A protein surface built mostly of helices poses a problem of both shape and charge: a partner must cover exposed nonpolar side chains while accommodating the acidic and basic groups among them. Here that surface belongs to a YbaB/EbfC family DNA-binding protein from Pseudonocardiaceae, and the partner is a three-helix minibinder of 67 residues.

Target: MSEPRWDGLLSGDPGQAERSIDDWVEGMRQRADKLQALRAEVERIQVTETSANGAVVVTVDSAGSPVDIRFTDRAATVRPEDLGPLVMGCLRAARARITAQVQAATEATVGADLPDTRRMVVDNYRDRFGEPAPPPPRRTRRDDDDFGDDSYLA

Starting binder: DLDRVTAGLSPRERREFLRRLRAFLRRARELTAIMTEILAFVFFRDGRDDEKSRRNLRESVAEFVHR

Structure prediction before any mutation:
Amino acid sequence: MSEPRWDGLLSGDPGQAERSIDDWVEGMRQRADKLQALRAEVERIQVTETSANGAVVVTVDSAGSPVDIRFTDRAATVRPEDLGPLVMGCLRAARARITAQVQAATEATVGADLPDTRRMVVDNYRDRFGEPAPPPPRRTRRDDDDFGDDSYLA
Amino acid sequence: DLDRVTAGLSPRERREFLRRLRAFLRRARELTAIMTEILAFVFFRDGRDDEKSRRNLRESVAEFVHR
């Protein structure tokens, strides 16, 4: 994108300078619409995590603040001293998913139009909440009896 | 240096050019203020105001203006 500069005005062609200024302002307005959409998406982000035993459910917003903490009927089988660690684990897991949500929001709204801003936004959230990690694959507990023996079935 | 820029214009043309220029600057200022508020919302989500976030805000506003 060309920057509107006073150099065009100094060249003595006011019509060209005026068109360049109009194009620049229109570009700014289009980018403003995309950033307003980004703000709306970020405001709507909520991440919900449930503990593995189902006893605790935590929801955070894009600031990483808990906006809901619920205990299910399964919490009745959990000792009171163990509930706090379950809440903190859910909170940590939910916060770890925020960066990916923000990255998706920037891609859906800003796209390629403001690449430095997109990178800086994602970096800001990554510094706060960490890299998005893929959820670990759920594993059935098996003995590690496959140590050194994977190829024997071939 | 408005006098140099408008030297080839009649008094009516100069007045019209200055009117359009003032309107352009007003629109650009309004858009920049809106974008600064939006970017501040994104960068200072938790009320944090540190130098890195301020730098990111400045650079993002600069990209918005120059892109």

All structures and effects on binding are a prediction model's plausible estimates, not measurements. Each variant is made from the running best, initially the starting binder, and compared with it.

R20G, in the binder's second helix, is expected to give a weaker binder. The arginine lies against target E18 and forms a salt bridge with it, whereas the glycine variant cannot be placed reliably. Both the lost charge pair and glycine's tendency to loosen helices may contribute.

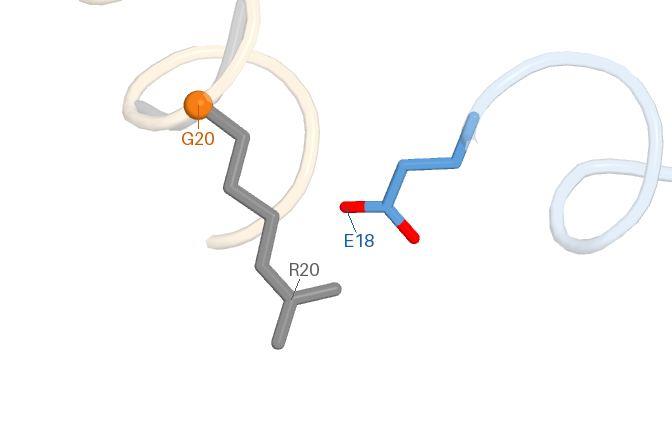
R20G overlaid on the earlier pose beside target E18, with the old side chain gray, the new residue orange and the target's residues blue. Here and below, any dashes link polar atoms that lie close in one sampled model; the text goes by what most predictions agree on, which may be fewer bonds.

With M35R, further along that helix, the design is far less likely to bind, by the model. Methionine rests against target A32 and L35, and with arginine no dependable arrangement emerges. A long, charged side chain presumably suits this nonpolar patch poorly.

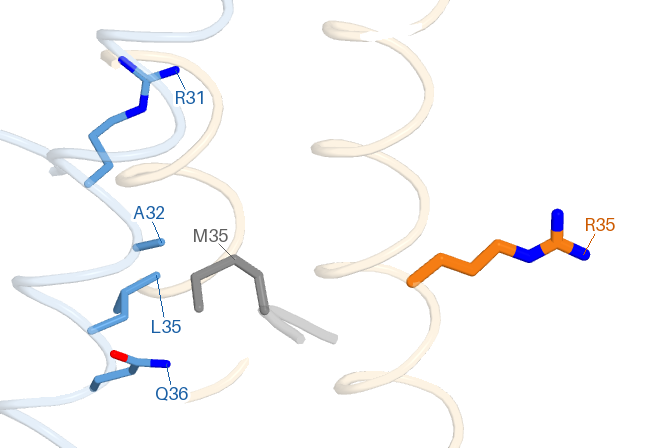
M35R overlaid on the earlier pose, with target R31, A32, L35 and Q36.

R45P, in the loop after the second helix, is expected to make a stronger binder and is carried forward. Arginine hydrogen-bonds to target S62 and touches A63. Proline gives up that bond but lies against target A63, Y125 and R128, while binder F43 and R48 gain backbone hydrogen bonds to target N124 and R128, respectively. Its ring restricts the backbone and may hold the loop in a shape that helps its neighbours.

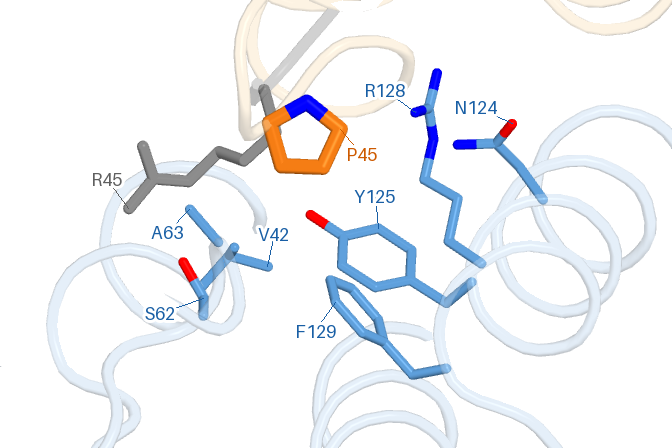
R45P among target V42, S62, A63, N124, Y125, R128 and F129.

The paired changes L31F/F43S, both in the second helix, leave the design far less likely to bind, by the model. Binder L31 meets target M28, and binder F43 covers target M120, V121 and N124, but the variant's placement is uncertain. Serine removes a broad nonpolar face and the new phenylalanine may crowd its surroundings, though the two effects cannot be separated.

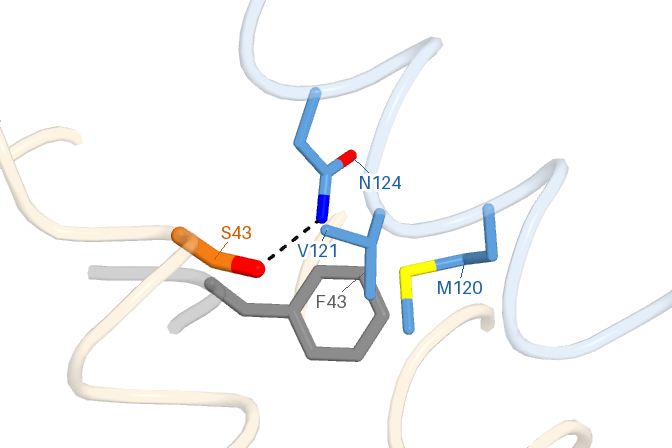
F43S with target M120, V121 and N124.

A stronger binder is expected from F24L, in the second helix, which joins R45P in the running best. Phenylalanine touches target I21, W24 and V25, while leucine exchanges W24 for D22. Binder F17, L21 and A28 gain contacts with target P14, I21 and W24, respectively, although binder V42 loses a backbone hydrogen bond to target Y125. The smaller side chain may let this end of the helix settle closer.

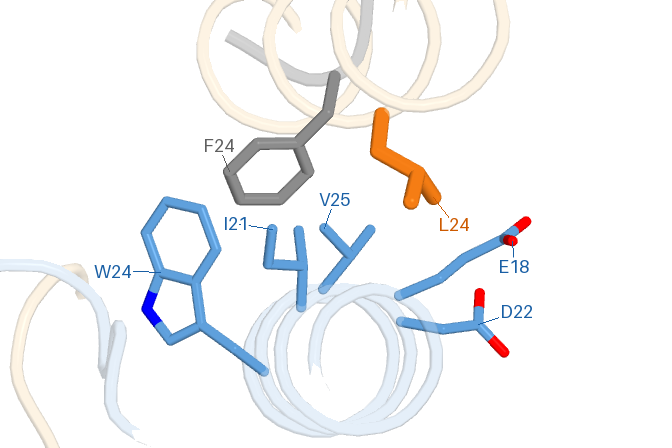
F24L with target E18, I21, D22, W24 and V25.

A28F/F41E, on the same helix, makes binding less likely, by the model. At binder position 28, the ring reaches only target W24 and M28, which alanine already touches. At position 41, glutamate forms a salt bridge with target R39, but gives up phenylalanine's packing against target V42 and E43 and puts a negative charge near the latter. Either change could be responsible.

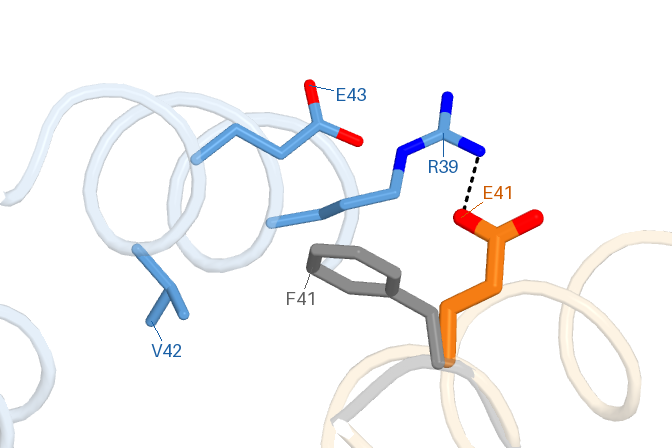
F41E with target R39, V42 and E43.

F43V/E59K, spanning the second and third helices, is expected to be a weaker binder. Valine keeps phenylalanine's contacts with target M120 and N124 but loses V121 and the backbone hydrogen bond to N124. Binder E59 leans on target M120, whereas lysine finds no lasting partner. Both sites lose contact, so this variant alone cannot apportion the cost.

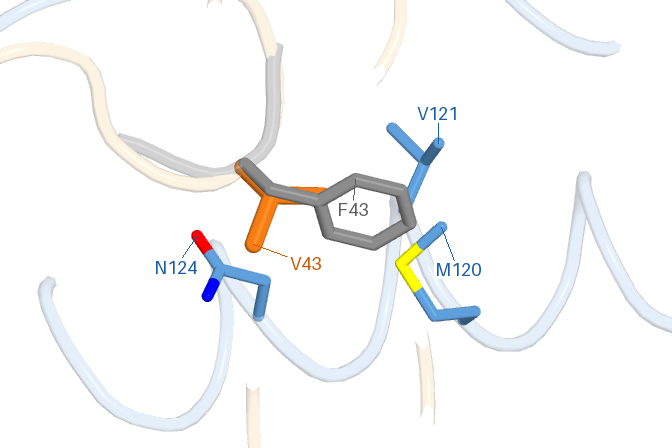
F43V, from the paired variant, with target M120, V121 and N124.

The loop change R48Q leaves the design about as likely to bind, by the model, and is not kept. Arginine makes a backbone hydrogen bond with target R128 while bringing like charges together. Glutamine only grazes R128, so relief from repulsion may offset the lost bond.

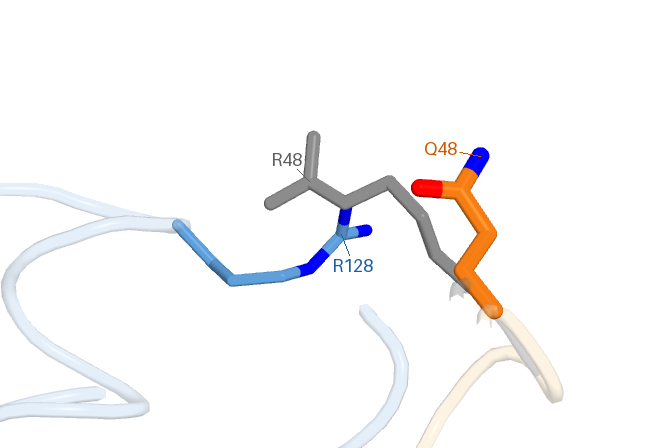
R48Q beside target R128.

M35L, in the second helix, is expected to yield a weaker binder. Leucine keeps methionine's contact with target L35 but not with A32. Both side chains are nonpolar, so the difficulty may be shape, with leucine's branched bulk fitting less easily than a flexible chain.

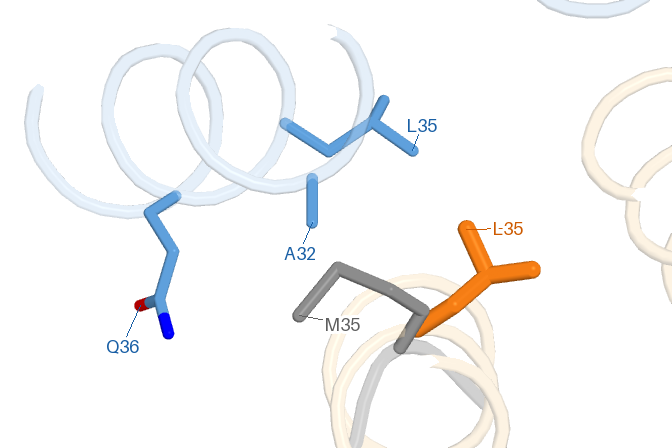
M35L with target A32, L35 and Q36.

By the model, E63H in the third helix makes the design less likely to bind. Glutamate touches target L114 and hydrogen-bonds to the backbone of D116 and T117 and to the T117 side chain. Histidine engages only D116, and binder S60 loses its hold on target T117 too. A carboxylate is well suited to accepting bonds from backbone amides near a helix's start, which apparently outweighs the nearby charge of D116.

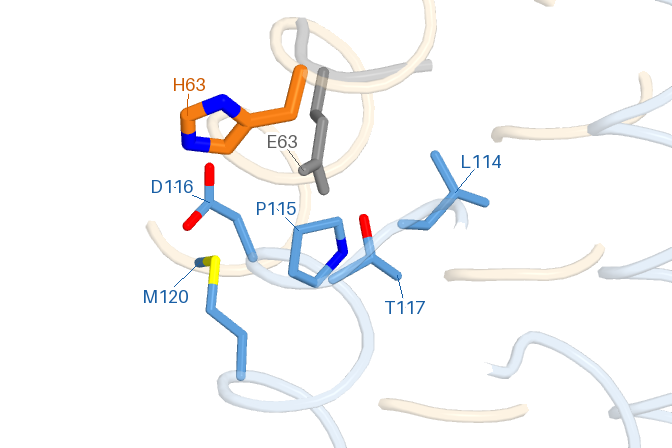
E63H with target L114, P115, D116, T117 and M120.

A weaker binder is expected from S60L, one turn earlier. Serine hydrogen-bonds to target T117. Leucine instead rests against T117 and M120, while binder E63 loses its contact with target L114 and its bonds to the target backbone. The extra bulk seems to disturb a closely fitted polar network.

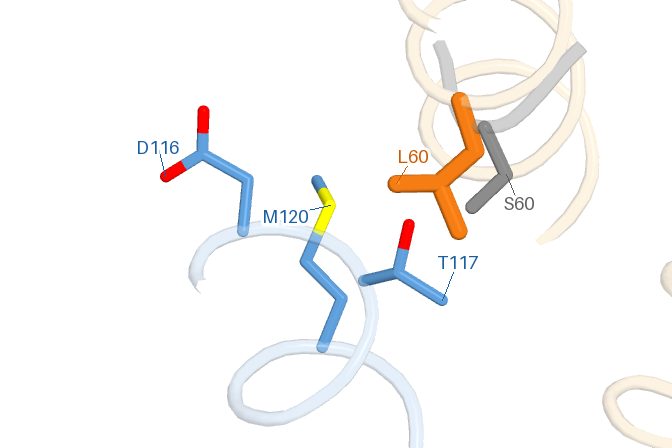
S60L with target D116, T117 and M120.

F43V on its own is less likely to bind, by the model. Contact with target V121 and the backbone bond to N124 again disappear. In the adjoining loop, binder P45 leaves target Y125 and binder D46 loses its salt bridge to target R128. The change is thus unfavorable even without E59K, perhaps because the ring both covers the target and positions the loop.

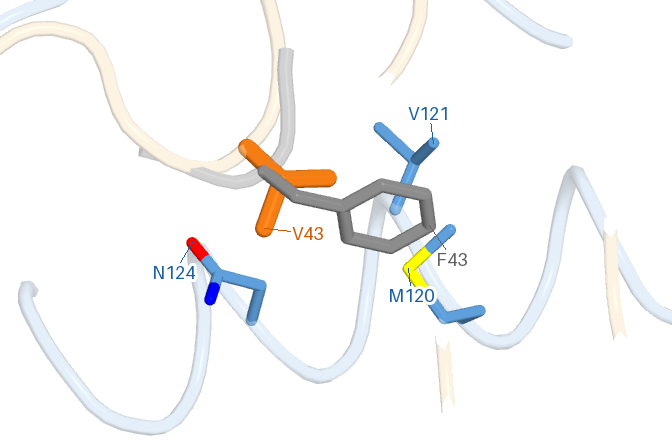
F43V alone, with target M120, V121 and N124.

M35A/R67A, in the second helix and at the C terminus, is expected to be a far stronger binder and becomes the running best. Alanine at position 35 loses target A32 and scarcely reaches target L35. Alanine at position 67 keeps target R31 but gives up packing with D113 and L114 and bonds to the backbone of A112 and D113. Binder F43 gains a backbone hydrogen bond to target R128, yet the contacts hardly explain so large an effect. Less bulk may let the helices seat better, but neither change can be credited alone.

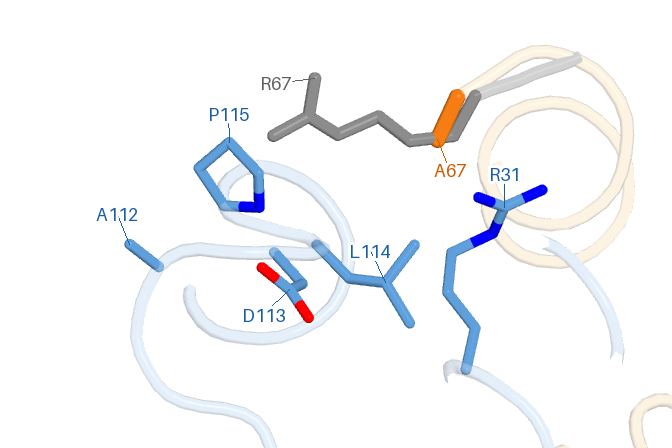
R67A with target R31, A112, D113, L114 and P115.

With S60F in the third helix, binding is less likely, by the model. The ring touches target L35 and T117 but cannot replace serine's hydrogen bond to T117, and binder R48 loses its backbone bond to target R128. As with leucine, added nonpolar surface appears a poor exchange for a small hydroxyl group.

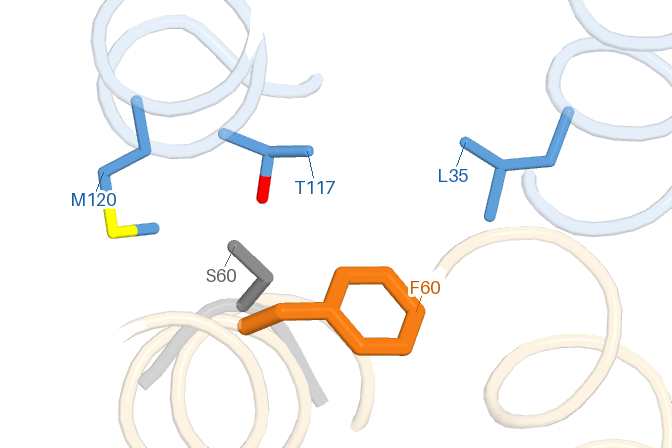
S60F with target L35, T117 and M120.

I34L, in the second helix, is expected to bind about equally well and is set aside. Isoleucine and leucine both lie against target Q36, suggesting that the position of the branch matters little here.

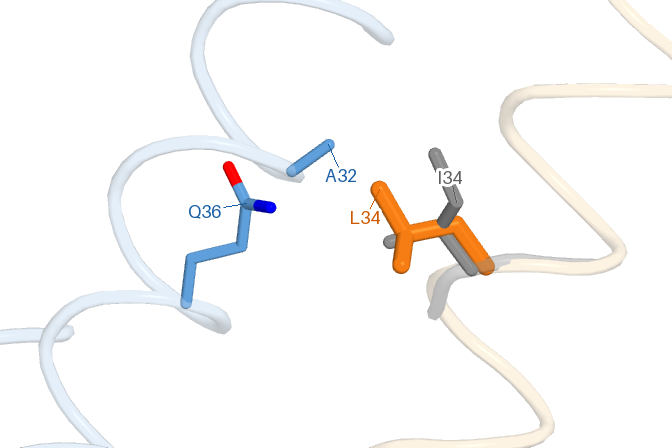
I34L with target A32 and Q36.

Nearby, T32I leaves the modelled likelihood of binding essentially unchanged and is not adopted. Threonine only brushes target M28. Isoleucine makes fuller contact, but binder A28 loses its own contact with that methionine, so the change may simply redistribute the packing.

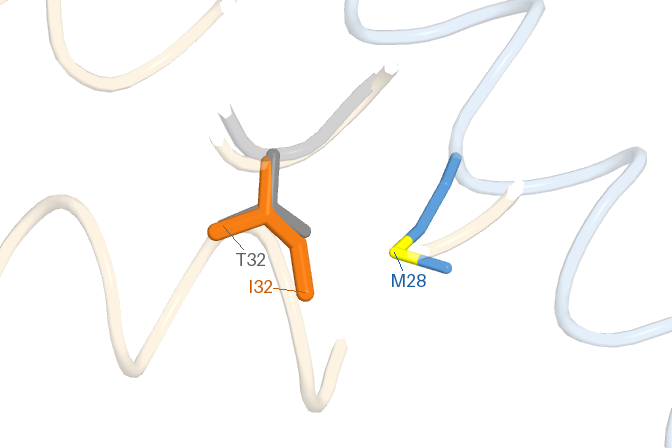
T32I beside target M28.

K52R, in the third helix, is expected to be neither a stronger nor a weaker binder, and the running best stands. Lysine forms a salt bridge with target D127, which arginine hardly reaches. That pair may contribute little, as is common for salt bridges exposed to water.

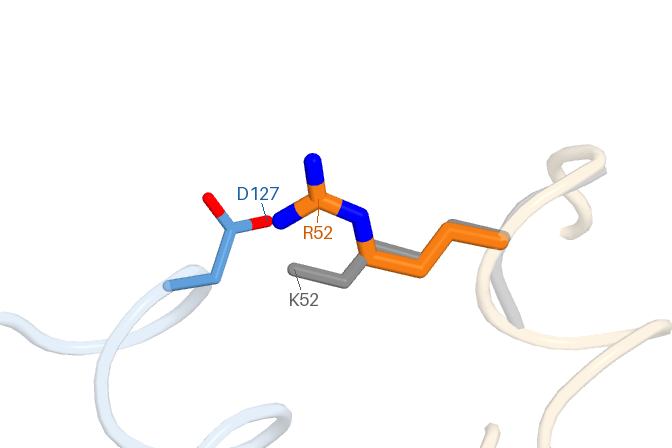
K52R beside target D127.

The best design overall carries F24L/M35A/R45P/R67A and is expected to be a far stronger binder than the start, with a confidently modelled interface.

Final binder: DLDRVTAGLSPRERREFLRRLRALLRRARELTAIATEILAFVFFPDGRDDEKSRRNLRESVAEFVHA

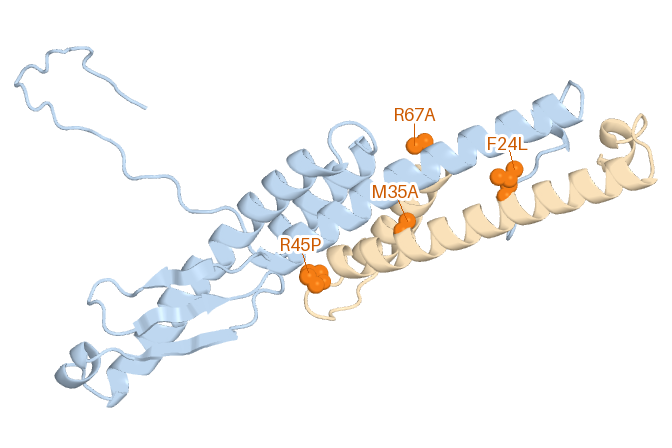
The whole final complex, with the target pale blue, the binder pale orange and the side chains of F24L/M35A/R45P/R67A as orange spheres.

For this target, the predictions favor a long second helix whose mostly nonpolar face is sized to each site. Leucine at binder position 24 suits target I21 and V25, while the phenylalanine at 43 covers target M120, V121 and N124. Binder A28, L31, I38 and F41 line the stretch between them, and R20 supplies a positive partner for target E18. Beyond that helix, the predictions favor proline at 45 against target Y125 and R128, then serine at 60 and glutamate at 63 for hydrogen bonds around target D116 and T117. Binder F64 also lies across the target from M28 to L35, though no variant tests it. Alanines at 35 and 67 are favored as a pair.

The predictions disfavor glycine at binder position 20, arginine or leucine at 35, a smaller side chain at 43, nonpolar bulk at 60, histidine at 63 and the combination A28F/F41E. Positions 32, 34, 48 and 52 tolerate the changes tried without an expected gain.